Varying a nanobody against a Clostridium DUF5659 protein

The target was a DUF5659 domain-containing protein from Clostridium, and the sequence used may represent just one domain of it. The site took in one face of a helix, the neighbouring beta strands and several loops, including the stretch at the start of the chain.

Target sequence: MKNTSKYYIIKNKDIATTIEVLTGQHPFMYPNKFEEGSFVYSFVNDEKFREIYDLVMDLLHKNANKK

Starting nanobody (VHH): QVQLVESGGGLVQAGGSLRLSCAASGRSISFYAMGWYRQAPGKQRELVAAISSGGRTAYGDFVKGRFTISRGNAKNTVYLQMNSLSVEDTAVYYCAASRDDSGFGYVRSEGYMIYWGQGTQVTVSS

Every structure and outcome here was computed by a predictive model, and no binding was measured. Residues are numbered sequentially along each chain, without an antibody numbering scheme. At each step, a script made one or two swaps in the parent, meaning the best nanobody so far. Swaps were carried forward only when the variant scored above that parent.

The first step was Val107Leu, in the nanobody's long CDR3 loop. The starting design had no reliable placement on the target, so the valine had no contacts to describe. The variant scored above the start and became the parent. It now had a defined pose, although Leu107 itself made no lasting contact. The larger side chain may have acted indirectly, by shaping the loop.

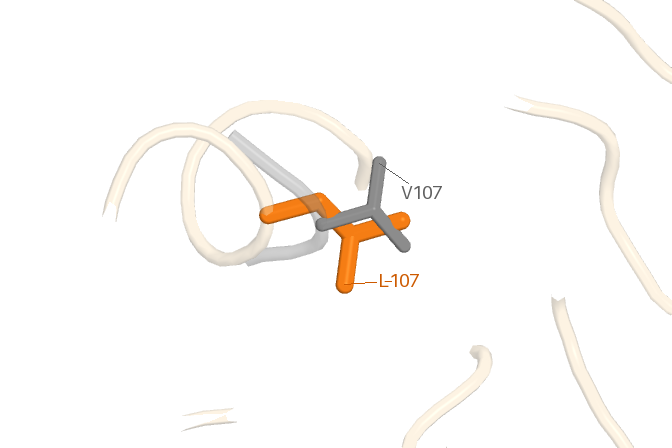
Val107Leu, with the old side chain in gray and the new one in orange; target residues, blue in the close-ups, are too distant to appear here. Throughout, dashed lines are the polar contacts of just the one model drawn; only those that persist from model to model count as bonds in the text.

Step two combined Tyr106Leu and Tyr112Phe in CDR3. Tyr106 had rested against the target's Lys11 and Phe34 and hydrogen-bonded to its Asn32, while Tyr112 lay on the target's Ile9 and Lys11. The pair scored below the parent, and the model could no longer place the nanobody with confidence. Leucine has neither tyrosine's ring nor its hydroxyl, a plausible cause, but this step alone could not separate the swaps.

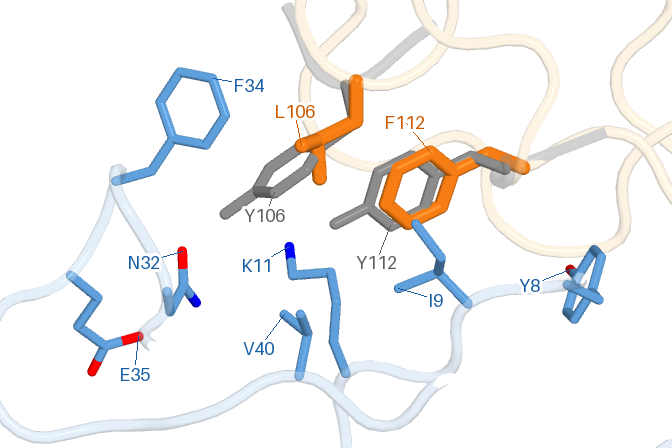
Tyr106Leu and Tyr112Phe, with target residues including Ile9, Lys11, Asn32 and Phe34.

Next came Phe104Leu with Ile114Pro, also in CDR3. Phe104 had no consistent partner, whereas Ile114 nestled among the target's Tyr8, Arg50 and Tyr53 and made a backbone hydrogen bond to its Asn45. This combination was expected to hurt, and the pose became uncertain. Given the contacts at stake, the proline was the likelier cause.

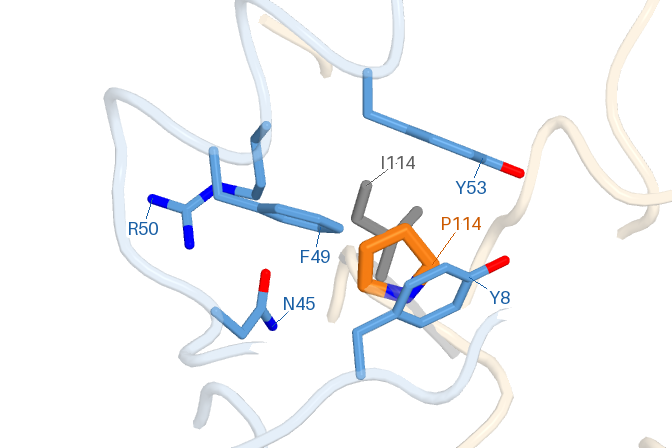
Ile114Pro, with the target's Tyr8, Asn45, Phe49, Arg50 and Tyr53.

Step four made Ile114Pro alone, replacing the side chain that spanned the target's strand at Tyr8 and its helix at Arg50 and Tyr53. It scored far below the parent, again without a dependable pose. Proline lacks isoleucine's reach, restricts the backbone and has no amide hydrogen to donate, so it could have disrupted both the packing and the bond to the target's Asn45.

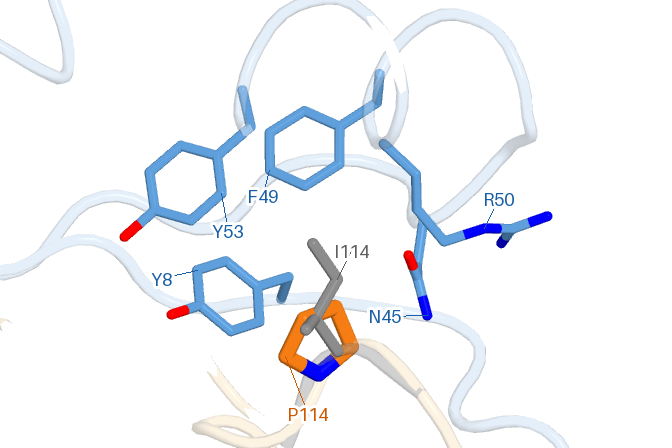
Ile114Pro as a single swap, among the target's Tyr8, Asn45, Arg50 and Tyr53.

Tyr112His then changed the ring lying against the target's Ile9 and Lys11. The result scored below the parent. His112 still touched Ile9 but no longer Lys11, and the nanobody's Asp100 also lost its packing against that lysine. A smaller, more polar ring probably covered the lysine's hydrocarbon stem less well.

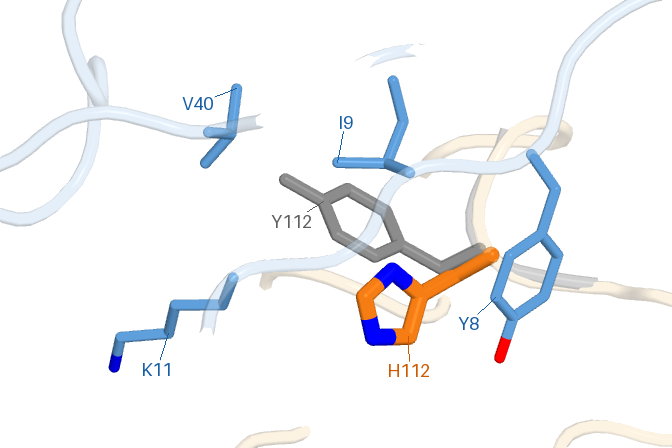
Tyr112His, beside the target's Tyr8, Ile9, Lys11 and Val40.

In step six, Tyr112Phe removed only the hydroxyl from that same ring on the target's Ile9 and Lys11. The variant scored about level with the parent and was not kept. Phe112 preserved both contacts, suggesting that the six-membered ring did the work. This also pointed to Tyr106Leu as the main problem in step two.

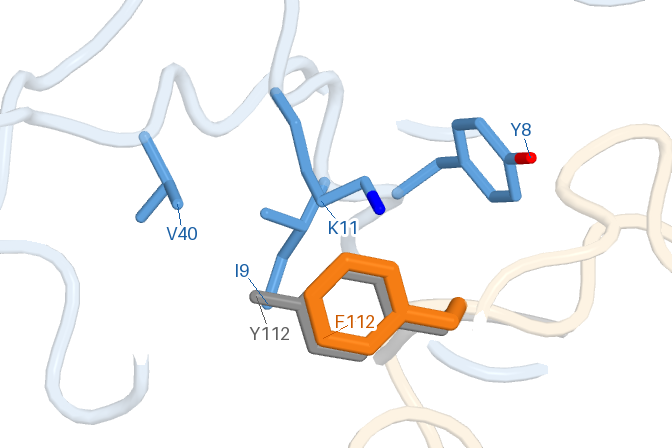
Tyr112Phe, beside the target's Tyr8, Ile9, Lys11 and Val40.

Tyr106Gly took away the side chain that met the target's loop residues Lys11, Asn32 and Phe34. The swap was expected to hurt. Gly106 held no stable contact, and the nanobody's Asp100 stopped packing against Lys11, although its Gln1 picked up the target's Glu51. The missing ring and hydrogen bond likely explained the drop, perhaps along with a more flexible loop.

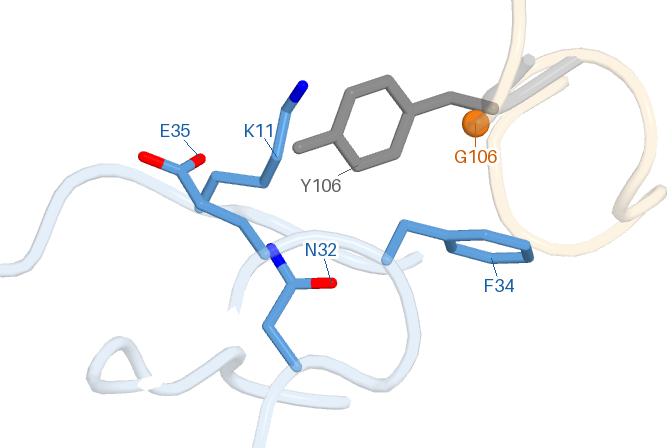
Tyr106Gly, with the target's Lys11, Asn32, Phe34 and Glu35.

Step eight paired Phe104Leu with Ser109Asn, at CDR3 positions that had no regular contact with the target. This variant scored above the parent, and both swaps joined Leu107. Leu104 stayed off the interface, while Asn109 just grazed the target's Ile9. Elsewhere, the nanobody's Phe31 gained packing against the target's His61, and its Ile114 against the target's Phe49. The loop may have settled into a closer fit, but neither swap could be credited alone.

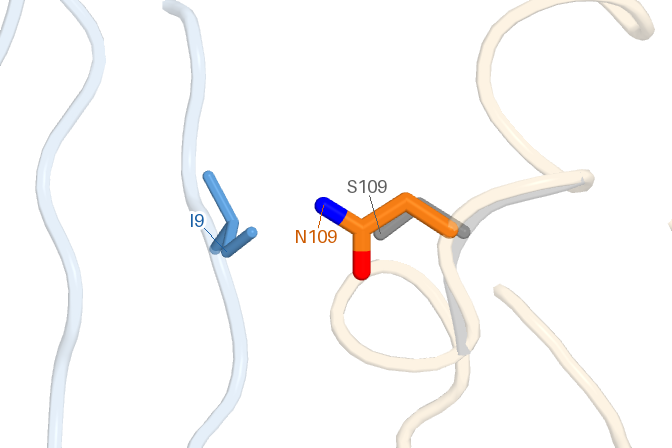
Ser109Asn, near the target's Ile9.

Tyr32Asn and Tyr106Asp followed. Tyr32, in CDR1, had hydrogen-bonded to Asp54 on the target's helix, and Tyr106 still engaged the target's Lys11, Asn32 and Phe34. Together they scored far below the new parent, leaving no trustworthy pose. Both replacements were much shorter than tyrosine, so the nanobody may have lost its hold on separate parts of the site at once.

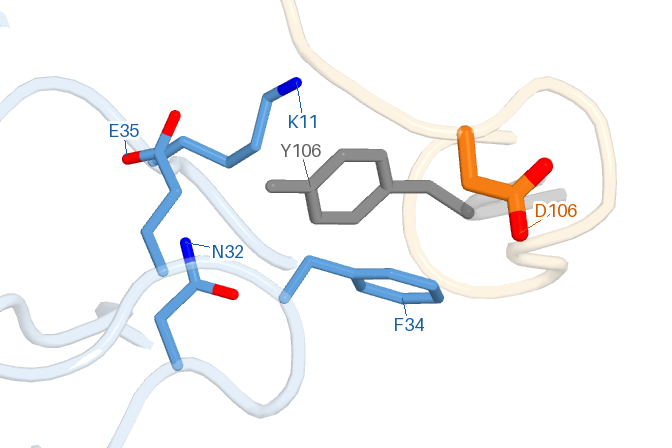
Tyr106Asp, with the variant overlaid on the parent's pose near the target's Lys11, Asn32, Phe34 and Glu35.

Step ten was Arg99Phe in CDR3. The arginine had lain along the target's Tyr53 and Met57 and formed salt bridges with its Asp54 and Asp58. Phenylalanine scored below the parent. It kept the packing and added a backbone hydrogen bond to the target's Tyr8, while the nanobody's Gln1 reached the target's Glu51 and Asp54. Those gains apparently could not replace a positive charge beside the acidic helix.

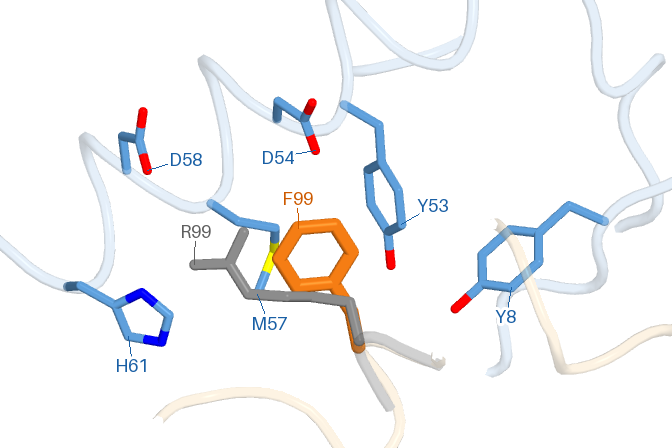
Arg99Phe, with target residues including Tyr8, Tyr53, Asp54, Met57 and Asp58.

The next step joined Arg27Lys in CDR1 to Asp100Ile in CDR3. Arg27 had formed salt bridges with the target's Asp54 and Asp58, and Asp100 with the target's Lys11. The pair was expected to hurt badly, and no convincing placement emerged. Lysine keeps the charge but lacks arginine's broad hydrogen-bonding tip, and isoleucine cannot form a salt bridge at all. Either loss could have contributed.

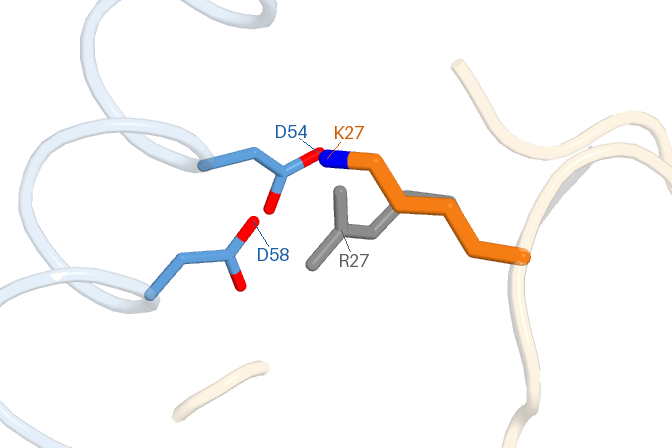
Arg27Lys, with the variant overlaid on the parent's pose beside the target's Asp54 and Asp58.

Step twelve made Asp100Leu and Tyr115Asn. Asp100 had paired with the target's Lys11, while Tyr115, at the end of CDR3, leaned on the target's Arg50 and Asp54 and hydrogen-bonded to the latter. The variant scored far below the parent and could not be positioned reliably. Losing a charge pair along with an aromatic contact was the likely reason, though the share of each remained unknown.

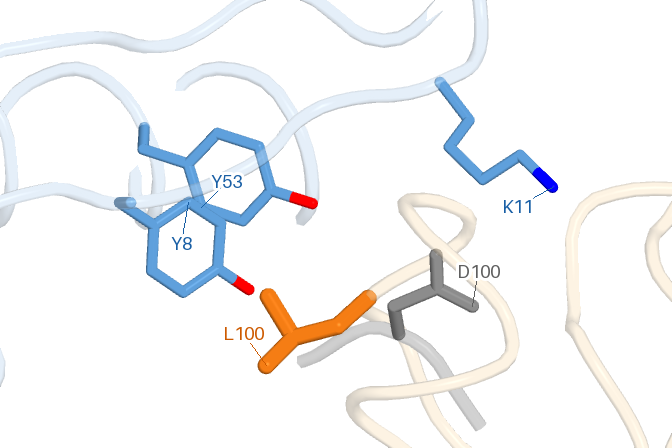
Asp100Leu, with the target's Tyr8, Lys11 and Tyr53.

Phe31Lys replaced a CDR1 ring that rested on His61, toward the end of the target's helix. It was expected to make little difference, and the parent stayed. Lys31 also lay against His61, so its long hydrocarbon stem may have stood in for the ring.

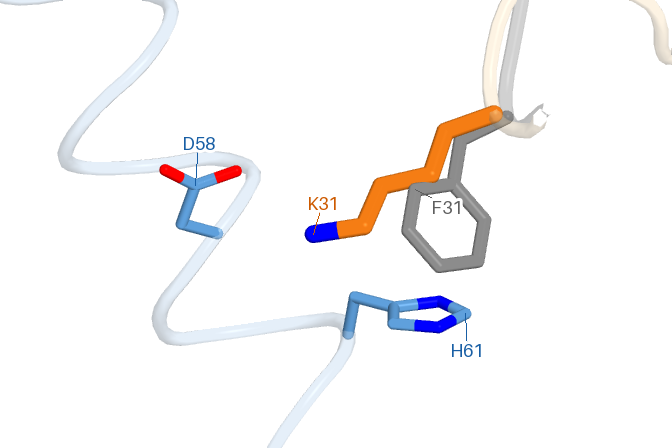
Phe31Lys, near the target's Asp58 and His61.

Step fourteen, Gly111Val, added a side chain where the CDR3 backbone hydrogen-bonded to the backbone of the target's Ile9. It scored below the parent. The bond survived, Val111 packed against Ile9, and the nanobody's Gln1 gained a hydrogen bond to the target's Arg50, so the contacts did not explain the result. Possibly the loop needed a backbone shape that glycine adopts more easily.

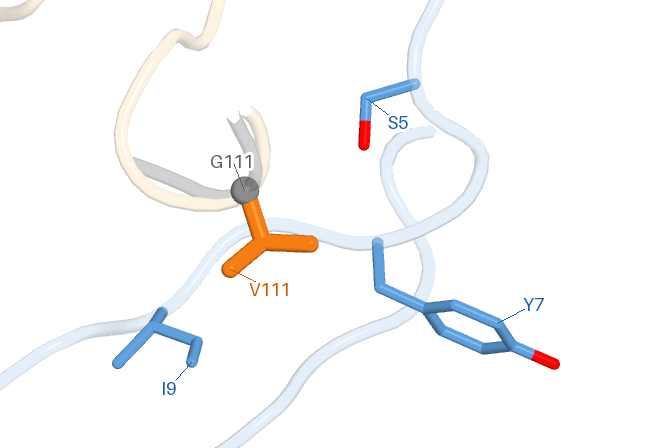
Gly111Val, alongside the target's Ser5, Tyr7 and Ile9.

Arg99Tyr and Gly111Ile came together next, changing the arginine that bridged the target's Asp54 and Asp58 and the glycine bonded to its Ile9. This design scored far below the parent. Tyr99 packed against the target's Tyr53 and Met57 and hydrogen-bonded to its Asp54 and, through the backbone, its Tyr8. Ile111 kept the backbone bond and touched the target's Tyr7 and Ile9. The variant probably combined the costs seen earlier, of losing the salt bridges and of giving up glycine.

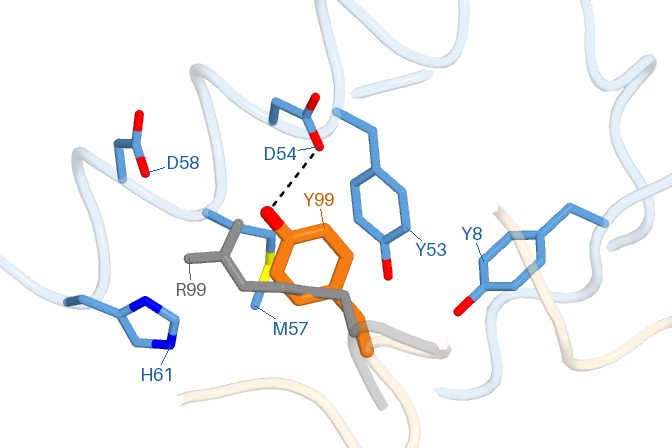
Arg99Tyr, with target residues including Tyr8, Tyr53, Asp54, Met57 and Asp58.

Step sixteen combined Phe31Asp with Met113His. Phe31 had sat against the target's His61, and Met113 in CDR3 only brushed the target's Ser5, Tyr8 and Asn45. These swaps were expected to hurt considerably. His113 kept the same faint contacts, while Asp31 put a negative charge close to the target's Asp58. Repulsion was a reasonable explanation, although a cost from the histidine could not be excluded.

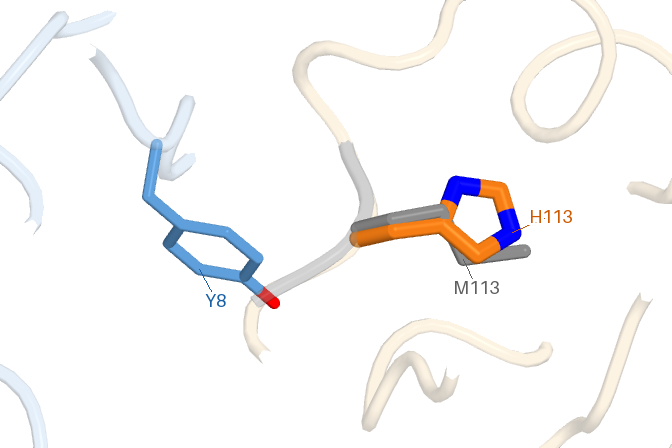
Met113His, near the target's Tyr8.

Phe31His and Gly111Ile then altered the ring on the target's His61 and the glycine paired with its Ile9. The variant scored far below the parent. His31 both packed against His61 and hydrogen-bonded to it, and Ile111 again kept its backbone bond while touching the target's Tyr7 and Ile9. These contacts offered no clear cause, but every variant with a branched residue at position 111 had fallen behind, making isoleucine the stronger suspect.

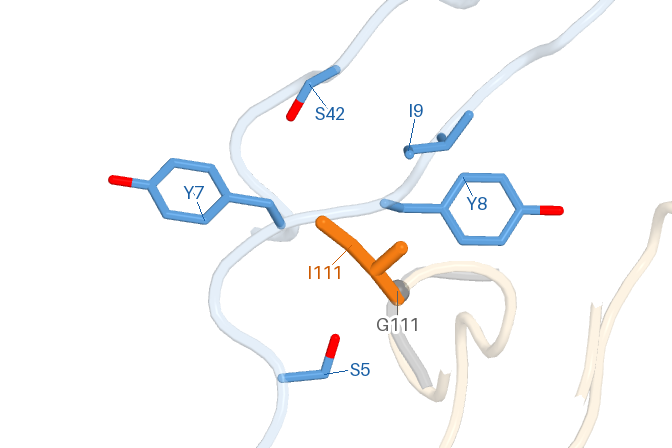
Gly111Ile, with the target's Ser5, Tyr7, Tyr8, Ile9 and Ser42.

Step eighteen was Ala33Val, at a CDR1 position with no persistent target contact. It scored above the parent and was carried forward. Val33 also stayed clear of the target, but the nanobody's Met113 gained a backbone hydrogen bond to the target's Ser5, and its Arg27 lost the salt bridge to the target's Asp54. The extra bulk may have adjusted how the nanobody's loops sat against one another.

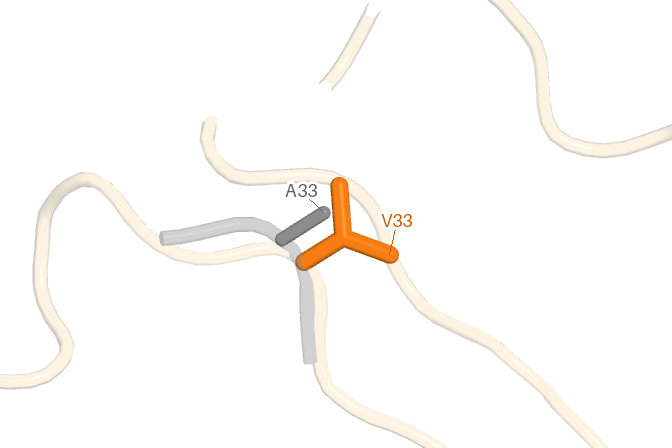
Ala33Val, with no target residue near enough to be drawn.

Step nineteen made Phe31Lys in the Val33 parent, where Phe31 no longer touched the target consistently. This time the swap was expected to help, and it was kept. Lys31 made only glancing contact with the target's His61, too little to explain the gain. A positive charge may have suited the nearby acidic helix once the ring had no packing to contribute, though Lys31 formed no salt bridge.

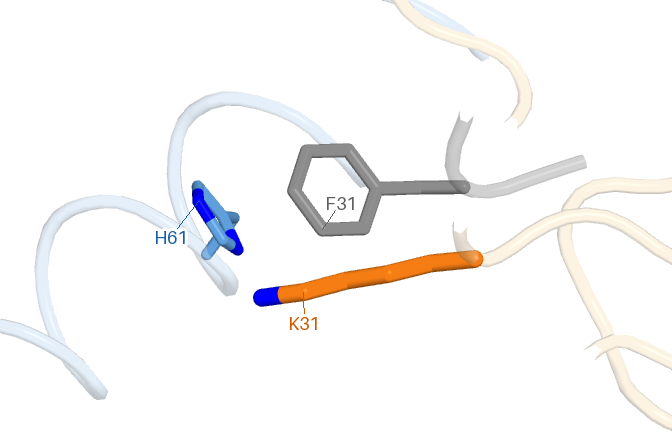
Phe31Lys, beside the target's His61.

That variant was the best of the series. It carried Phe31Lys, Ala33Val, Phe104Leu, Val107Leu and Ser109Asn, scored far above the start and had a confidently predicted interface.

Final nanobody: QVQLVESGGGLVQAGGSLRLSCAASGRSISKYVMGWYRQAPGKQRELVAAISSGGRTAYGDFVKGRFTISRGNAKNTVYLQMNSLSVEDTAVYYCAASRDDSGLGYLRNEGYMIYWGQGTQVTVSS

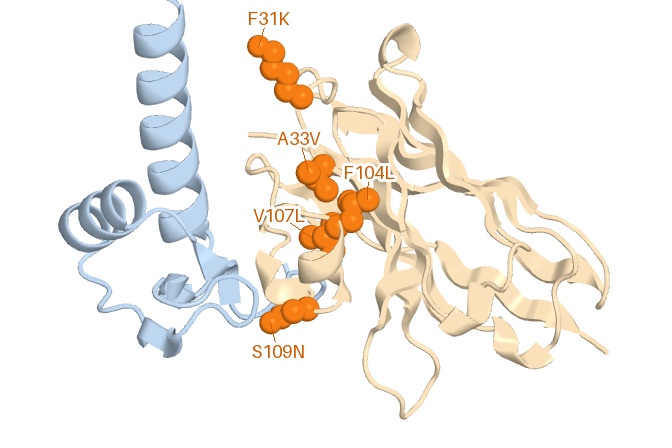
The whole final complex, with the target in pale blue, the nanobody in pale orange and the side chains that differ from the start as orange spheres.

Against this target, the predictions favored a CDR3 that reached across helix, strand and loops. On the helix they favored arginine at nanobody position 99, which combined packing with salt bridges to the target's Asp54 and Asp58. The nanobody's Arg27 and Tyr115 engaged the same acidic patch, though neither was varied alone. Its Ile114 supplied a hydrophobic side chain among the target's Tyr8, Phe49, Arg50 and Tyr53, along with a backbone bond to Asn45.

Along the target's strand, the preferred nanobody residues were glycine at 111 and either tyrosine or phenylalanine at 112, while tyrosine at 106 suited the loops around the target's Lys11, Asn32 and Phe34. The nanobody's framework residues Arg45, Tyr94, Trp116 and Gln118 met the target's Asn3 to Ser5 in the model, but went untested.

The predictions argued against proline at nanobody position 114, an uncharged ring at 99, branched side chains at 111, histidine at 112 and removal of the ring at 106. Less certainly, since the evidence came from paired swaps, they disfavored an acid at 31 and a hydrophobic replacement for Asp100. They favored keeping the main contacts intact and varying the loop positions around them, where all of the retained swaps lay.